Student: The target is the transcription factor Pcc1 from Geoglobus: MRAKIEISGKKDWLRILKEIFVEKPEDRRSRAKVYLTDEKFVIEIIADDLIALRASVNSYLRLIRACIGTLEVIENG

The starting binder is a nanobody, numbered sequentially along its chain: QVQLQESGGGLVQPGGSLRLSCAASGSSVRILMRGWYRQPPGKQREWVATILSRGSLYYADSVKGRFAISRDNAKNTVYLQMNDLKPEDTAVYYCNAVWAGGASWGQGTQVTVSS

A model of the two together, with the target as the first chain:
């Protein structure tokens, strides 16, 4: 099962997100590819089943939320 | 749950220097990002500097060349070396840490640069 998360924003934001998410531990039943394009930060998730996919997606979204306040301050500074 | 404590603030003359410290305690979670922020009197909190777990450094334009962020992993402490201080650097300085489960902020340390 597959999911794709794309985040648009300032280049420095996207670079910070990529560096953070490369270090994020993966679940045993899922794997992810994390990369940048010119305009987007991309997470591609492949999981064994729907339960593993949901857990992986939710884990990535929680980390994005934790980063958002800091990234918004960086954008305004 | 990560607890943060800043120290090293004070009163300094323009052109002077201070070093702020931010000690982290309370959990063994992997911290992914640490940073320094400041709130000048009557203004919104603004970003100053960030260090990522792999060592990448980022600075606000207003402090580049004057401020340096660093860390001592053995002490679980992040530093902000502030040189060539100006009256506009007067603020409460906060440190921040981000991990997979959330974020923490310190209580702040006052830096005052007298004109």
């Amino acid at each position: 099962m597959r999911a794709k998360i794309e985040i648009s924003g300032k280049k420095d934001w996207l670079r910070i997100l990529k560096e953070i998410f490369v270090e994020k531990p993966e679940d045993r039943r899922s794997r992810a590819k994390v990369y940048l394009t010119d305009e987007k930060f991309v997470i591609e998730i492949i999981a064994d089943d729907l339960i593993a996919l949901r857990a992986s997606v939710n884990s990535y979204l929680r980390l994005i939320r934790a980063c958002i306040g800091t990234l918004e301050v960086i954008e305004n500074g | 749950q990560v607890q943060l404590q800043e120290s090293g603030g004070g009163l300094v003359q323009p052109g002077g220097s201070l070093r702020l410290s931010c000690a982290a305690s309370g959990s063994s979670v992997r911290i992914l990002m640490r940073g320094w922020y400041r709130q000048p009197p009557g203004k919104q909190r603004e970003w100053v500097a960030t260090i990522l777990s792999r060592g990448s450094l980022y600075y606000a334009d207003s402090v580049k060349g004057r401020f340096a962020i660093s860390r001592d992993n053995a002490k679980n402490t992040v530093y902000l070396q502030m040189n060539d201080l100006k009256p506009e650097d007067t603020a409460v300085y906060y440190c921040n840490a981000v991990w997979a489960g959330g974020a923490s902020w310190g209580q702040g340390t006052q830096v005052t640069v007298s004109s």

Tutor: All the structures and binding effects here come from computation, not measurement.

Student: The first variant makes R30K, S56T and A100E in the binder. What happens?

Tutor: Predicted binding stays about level. In CDR1, R30 has a salt bridge with target E23, which K30 only grazes. In CDR2, T56 keeps serine's hydrogen bond to target E19, and in CDR3, E100 forms a salt bridge with target K24. Framework residues Y37 and W47 lose their packing on target V73. These changes may offset one another, and the starting design remains the current lead.

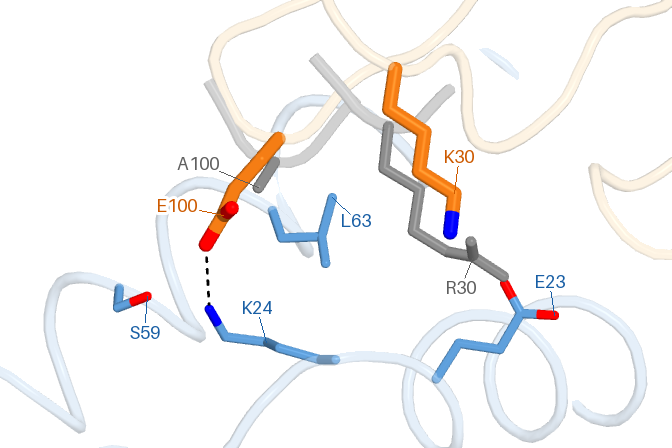
A100E and R30K are shown near target E23, K24, S59 and L63, with old side chains gray, new ones orange and target residues blue. Throughout, dashed lines are the polar contacts of just the one model drawn; the discussion ignores those that don't recur across predictions.

Student: What about R54K, in CDR2?

Tutor: The model sees no real difference. R54 packs against target E23 and forms a salt bridge with it, while lysine keeps only the packing. That bridge seems dispensable here, though the replacement is not kept.

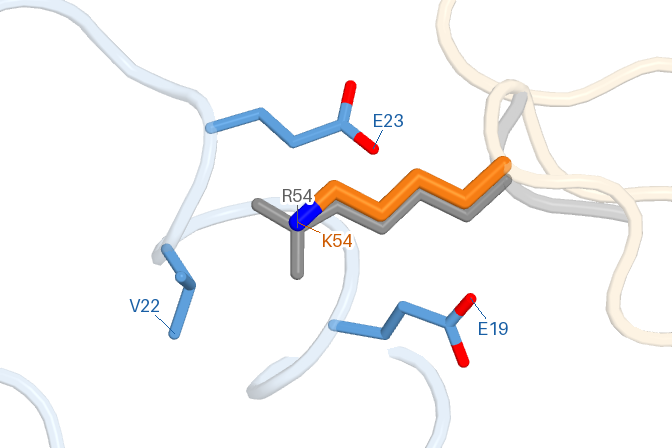
R54K is shown with target E19, V22 and E23.

Student: And L52W, in the same loop?

Tutor: That is a predicted loss. L52 rests against I16 and E19 on a target helix, and with tryptophan the model cannot place the binder reliably. The large indole ring may not fit the space that suits leucine.

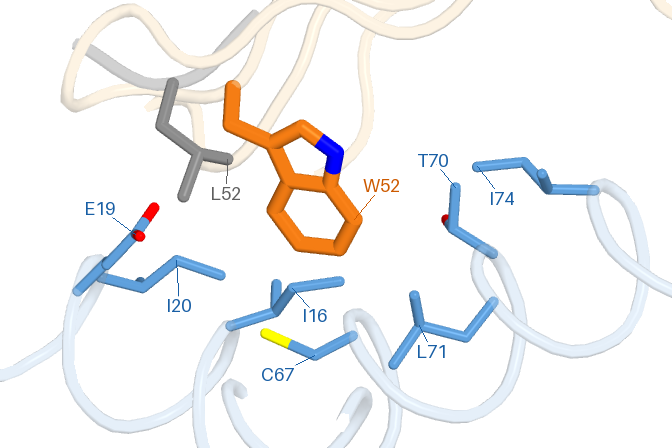
L52W is shown among target I16, E19, I20, C67, T70, L71 and I74.

Student: How does R30S fare?

Tutor: It is about as likely to bind as the current lead, by the model. The short serine gives up the salt bridge to target E23 and makes no lasting contact. This bridge also appears to add little, perhaps because exposed charges are already well solvated by water.

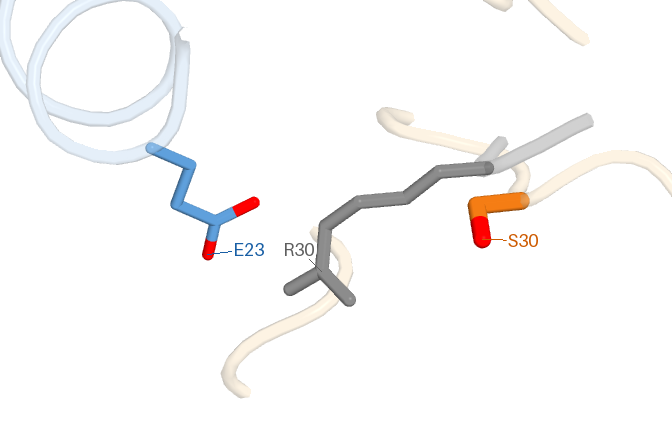
R30S is shown beside target E23.

Student: Suppose S53Y, S56T and N96R come together.

Tutor: The variant is less likely to bind, by the model. S53 and S56 hydrogen-bond to target E23 and E19, and N96 in CDR3 brushes target T70. Afterwards there is no dependable pose. Since T56 was tolerated earlier, the bulkier tyrosine and arginine are likelier causes, but neither is isolated.

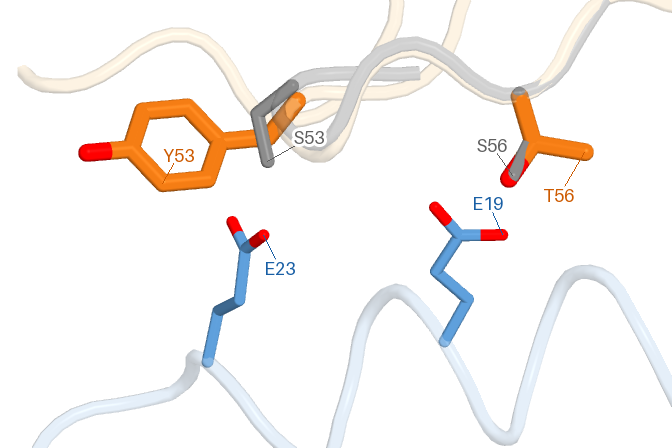
S53Y and S56T are shown near target E19 and E23, with the variant laid onto the earlier design's pose.

Student: What does S53A do by itself?

Tutor: The prediction hardly moves. Alanine lacks the hydroxyl that bonds to target E23 and makes only glancing contact, so that hydrogen bond looks unnecessary. The starting design is still the current lead.

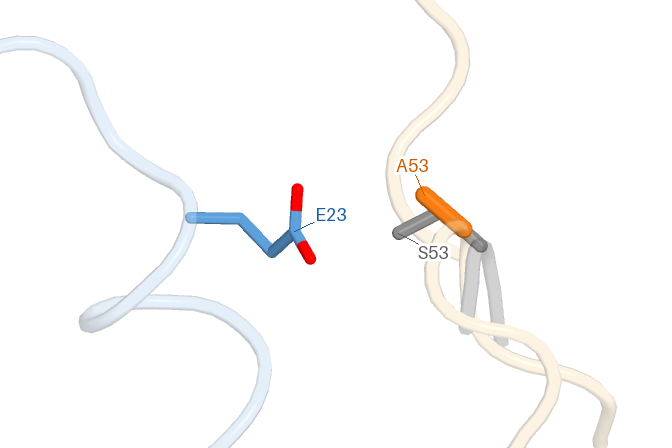
S53A is shown next to target E23.

Student: What comes of G101T, in CDR3?

Tutor: A predicted gain, and this variant becomes the current lead. Neither glycine nor threonine touches the target consistently, although framework R45 takes over from W47 in packing on target V73. Threonine might restrict the loop's flexibility, but the contacts don't explain the result.

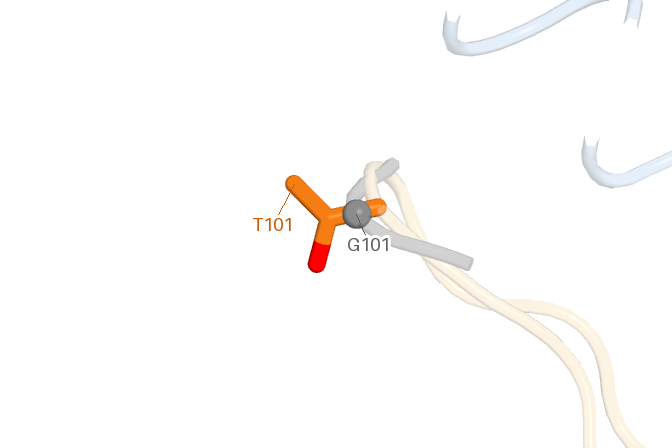
G101T is shown with no target residue close enough to draw.

Student: With T101 in place, what about V98L?

Tutor: It gives a predicted loss. V98, in CDR3, only skims target A66 and C67, while the longer leucine packs on I20, L63 and A66. However, binder Y37 loses its packing on target T70. Better local contact may come at the expense of the fit elsewhere.

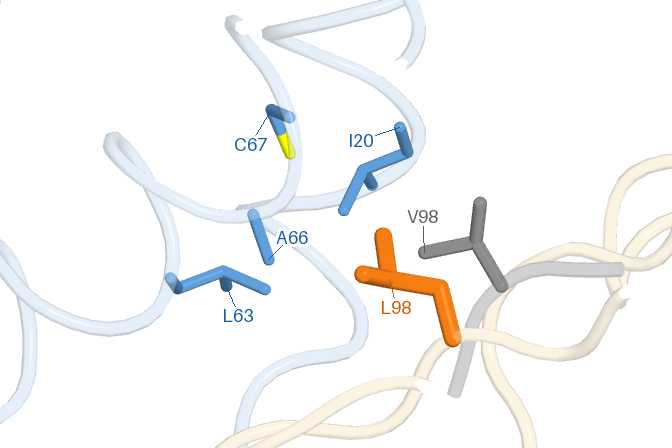
V98L is shown among target I20, L63, A66 and C67.

Student: And R54V, Y58V and V98I as a set?

Tutor: That variant is far less likely to bind, by the model, and has no reliable pose. In the current lead, R54 and V98 touch the target lightly, while Y58 in CDR2 packs on target I16. Losing that aromatic ring could matter, but the blame cannot be divided.

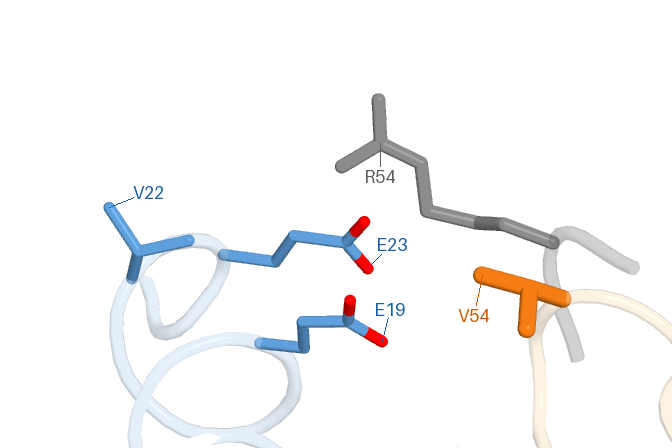
R54V is shown near target E19, V22 and E23.

Student: How about T50K, Y58T and Y59Q, all in CDR2?

Tutor: The result is a predicted loss, with the binder's placement uncertain. Beforehand, T50 grazes target W13, Y58 packs on target I16, and Y59 has no regular contact. Removing the ring at 58, or putting a charge near those hydrophobic residues, could each be responsible.

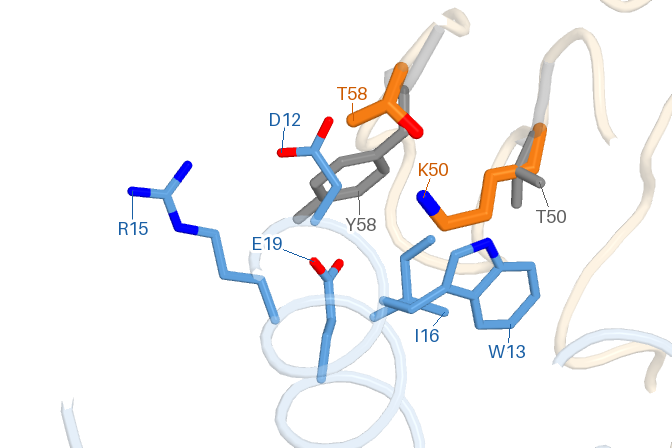
T50K and Y58T are shown near target D12, W13, R15, I16 and E19, with the variant laid onto the earlier design's pose.

Student: Another variant has M33F, L52K and Y58R. Where does it stand?

Tutor: It shows a large predicted loss, and no trustworthy pose emerges. M33 in CDR1 packs on target W13, I20 and T70, and both L52 and Y58 rest on target I16. Two charged side chains plausibly suit that nonpolar surface poorly, though the phenylalanine may contribute too.

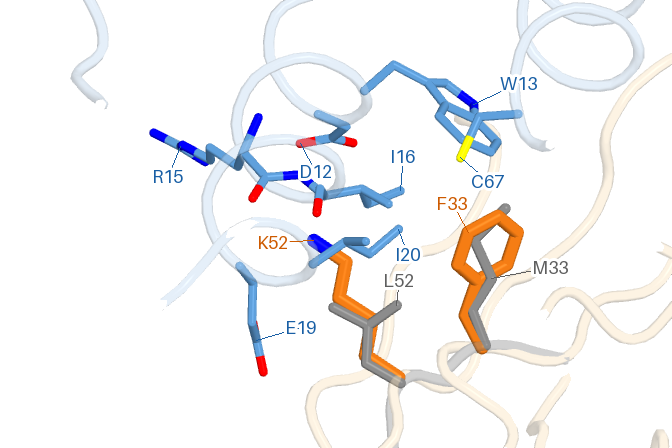
M33F and L52K are shown near target D12, W13, R15, I16, E19, I20 and C67, with the variant laid onto the earlier design's pose.

Student: What about L32Y, M33F and A103V?

Tutor: By the model, binding becomes less likely. L32 packs on target I20 and L63, beside M33, while A103 makes no stable contact. The variant has no clear pose. Rigid rings may crowd a patch that accommodates aliphatic chains, but no replacement is tested separately.

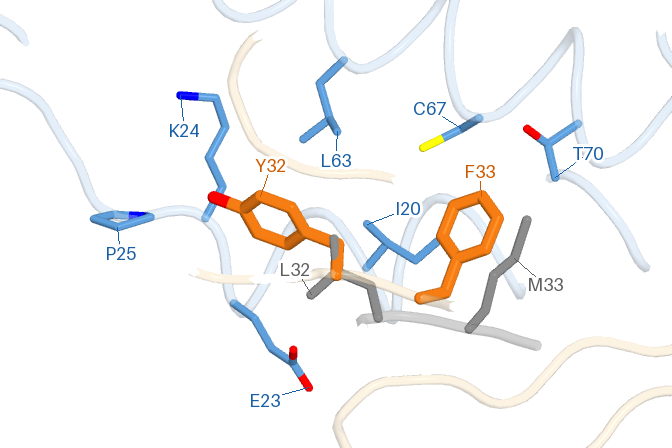
M33F and L32Y are shown among target I20, E23, K24, P25, L63, C67 and T70.

Student: What does S56R do alone?

Tutor: It brings a predicted loss. Serine's hydrogen bond to target E19 goes, and arginine lies against E19 without forming a salt bridge. Opposite charges presumably need the right geometry to pay off. The G101T design remains the current lead.

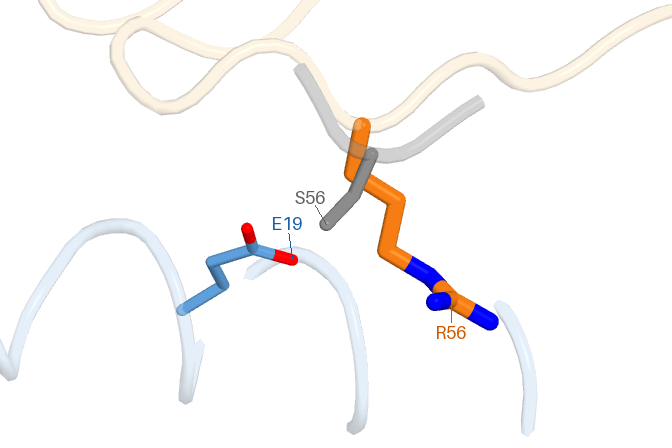
S56R is shown beside target E19.

Student: And S56R together with Y58W and V98L?

Tutor: A large predicted gain makes this the current lead. The pose shifts, and R56 now forms a salt bridge with target E19 while packing on it and on I16. W58 spans target I16 and I74, where tyrosine packed only on I16, and L98 sits against target L63 and A66. Elsewhere, binder R30 and L32 gain packing on E23, and W47 displaces R45 on V73, while M33 leaves I20 and Y37 leaves T70.

S56R and V98L were each predicted losses alone, so the replacements seem to depend on one another. The broader tryptophan may favor a pose that suits the other two, but Y58W is never tested alone.

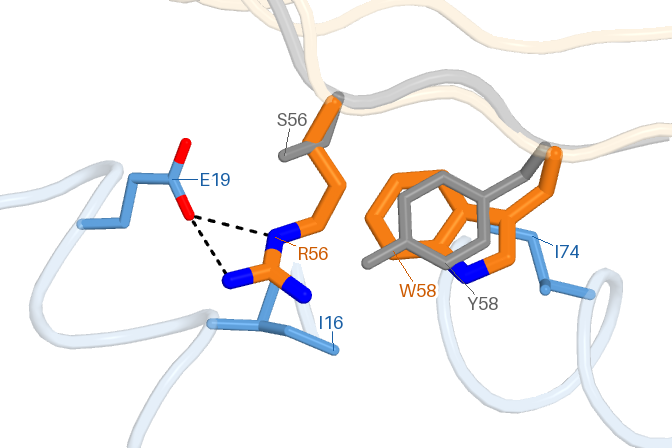
Y58W and S56R are shown with target I16, E19 and I74, with the old binder laid onto the new pose.

Student: What happens with R56S, back to serine?

Tutor: The variant is much less likely to bind, by the model. Serine recovers its hydrogen bond to target E19, but the salt bridge and the packing on I16 disappear. The pose moves, and binder R30 and L32 lose their packing on target E23, as does W47 on target G77. This isolates R56 as important alongside W58 and L98, so it stays.

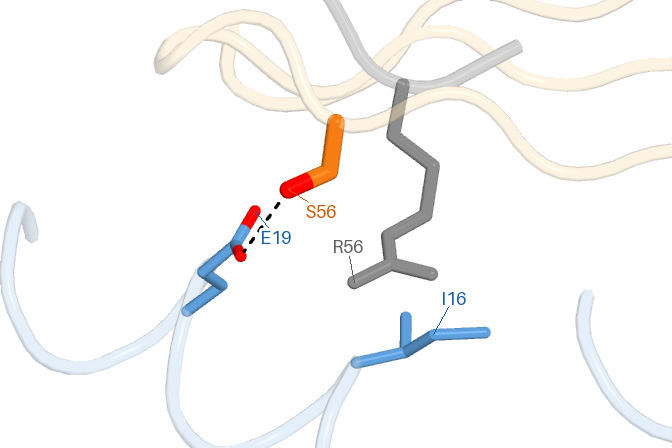
R56S is shown with target I16 and E19.

Student: And L98M?

Tutor: The model gives a loss. Leucine packs on both target L63 and A66, whereas methionine keeps only L63. The branched tip of leucine probably fills this part of the helix face better in the present pose.

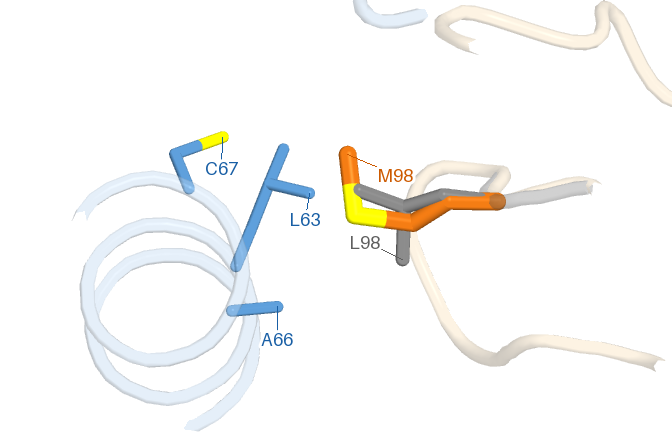
L98M is shown near target L63, A66 and C67.

Student: How does S53A fare on the current lead?

Tutor: This time it is a predicted gain, and it is carried forward. Alanine trades the hydrogen bond to target E23 for packing against it, and binder R30 stops packing on E23. In the starting design, the same replacement made little contact and little difference. The shifted pose may bring the methyl group into more useful reach.

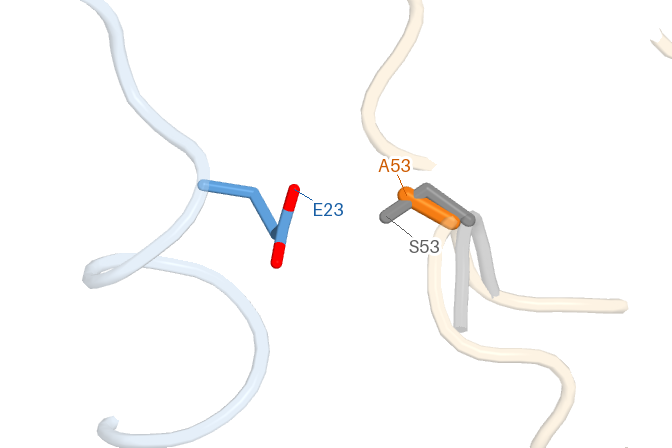
S53A is shown against target E23.

Student: What about R30P, W58Y and L98V?

Tutor: Together they cause a large predicted loss, leaving no convincing pose. In the current lead, R30 has a salt bridge with target E23 and packs on P25, W58 covers target I16 and I74, and L98 covers target L63 and A66. The smaller residues may undo that packing, and proline could also distort CDR1.

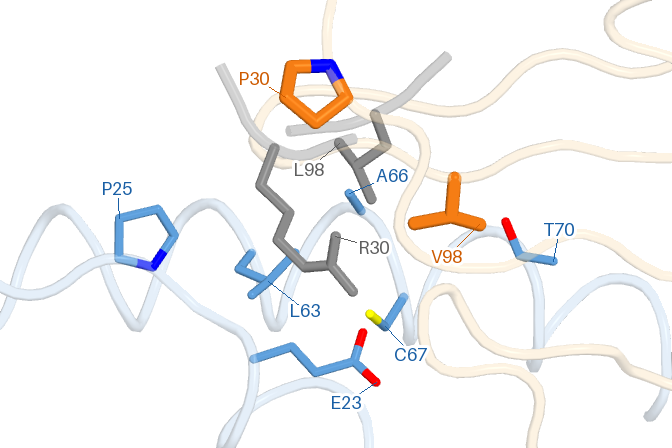
L98V and R30P are shown near target E23, P25, L63, A66, C67 and T70.

Student: And W99Y, in CDR3?

Tutor: Predicted binding is essentially unchanged. Either ring just brushes target L63, and although binder L32 picks up packing on target K24, the current lead stays as it is.

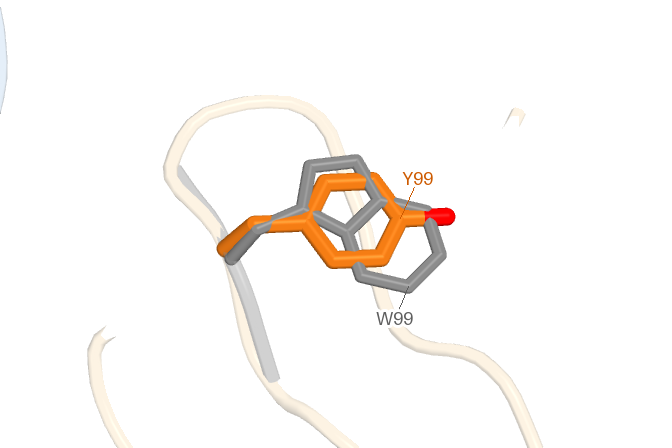
W99Y is shown with no target residue close enough to draw.

Student: Which design is best overall?

Tutor: The one carrying S53A, S56R, Y58W, V98L and G101T. By the model, it is far more likely to bind than the start, and its interface is confidently predicted.

Its sequence is: QVQLQESGGGLVQPGGSLRLSCAASGSSVRILMRGWYRQPPGKQREWVATILARGRLWYADSVKGRFAISRDNAKNTVYLQMNDLKPEDTAVYYCNALWATGASWGQGTQVTVSS

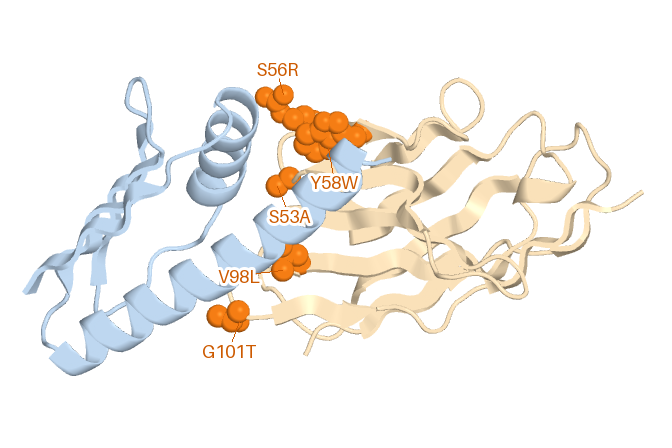
The whole final complex is shown with the target pale blue, the binder pale orange and the side chains that differ from the start as orange spheres.

Student: So what does this target want from a binder?

Tutor: The predictions favor well-fitted hydrophobic cover for its helices. Binder W58 spans target I16 and I74, and L98 meets L63 and A66. Around them, binder L32 and L52 pack on I20, M33 on T70, and framework W47 on V73, I74 and G77.

At the acidic edge, they favor arginine at binder 56, paired with target E19, but only in the company of W58 and L98. In that setting, a small alanine at 53 suits target E23. Binder R30 and R54 also form salt bridges with E23, though each seemed dispensable in the starting design. Threonine is favored at 101, for reasons the contacts leave open.

The predictions argue against tryptophan at 52 and, in the later pose, serine at 56 or methionine at 98. More tentatively, since those replacements came in groups, avoid aromatic rings at 32, 33 and 53, charges at 50, 52 and 58, and small side chains at 58.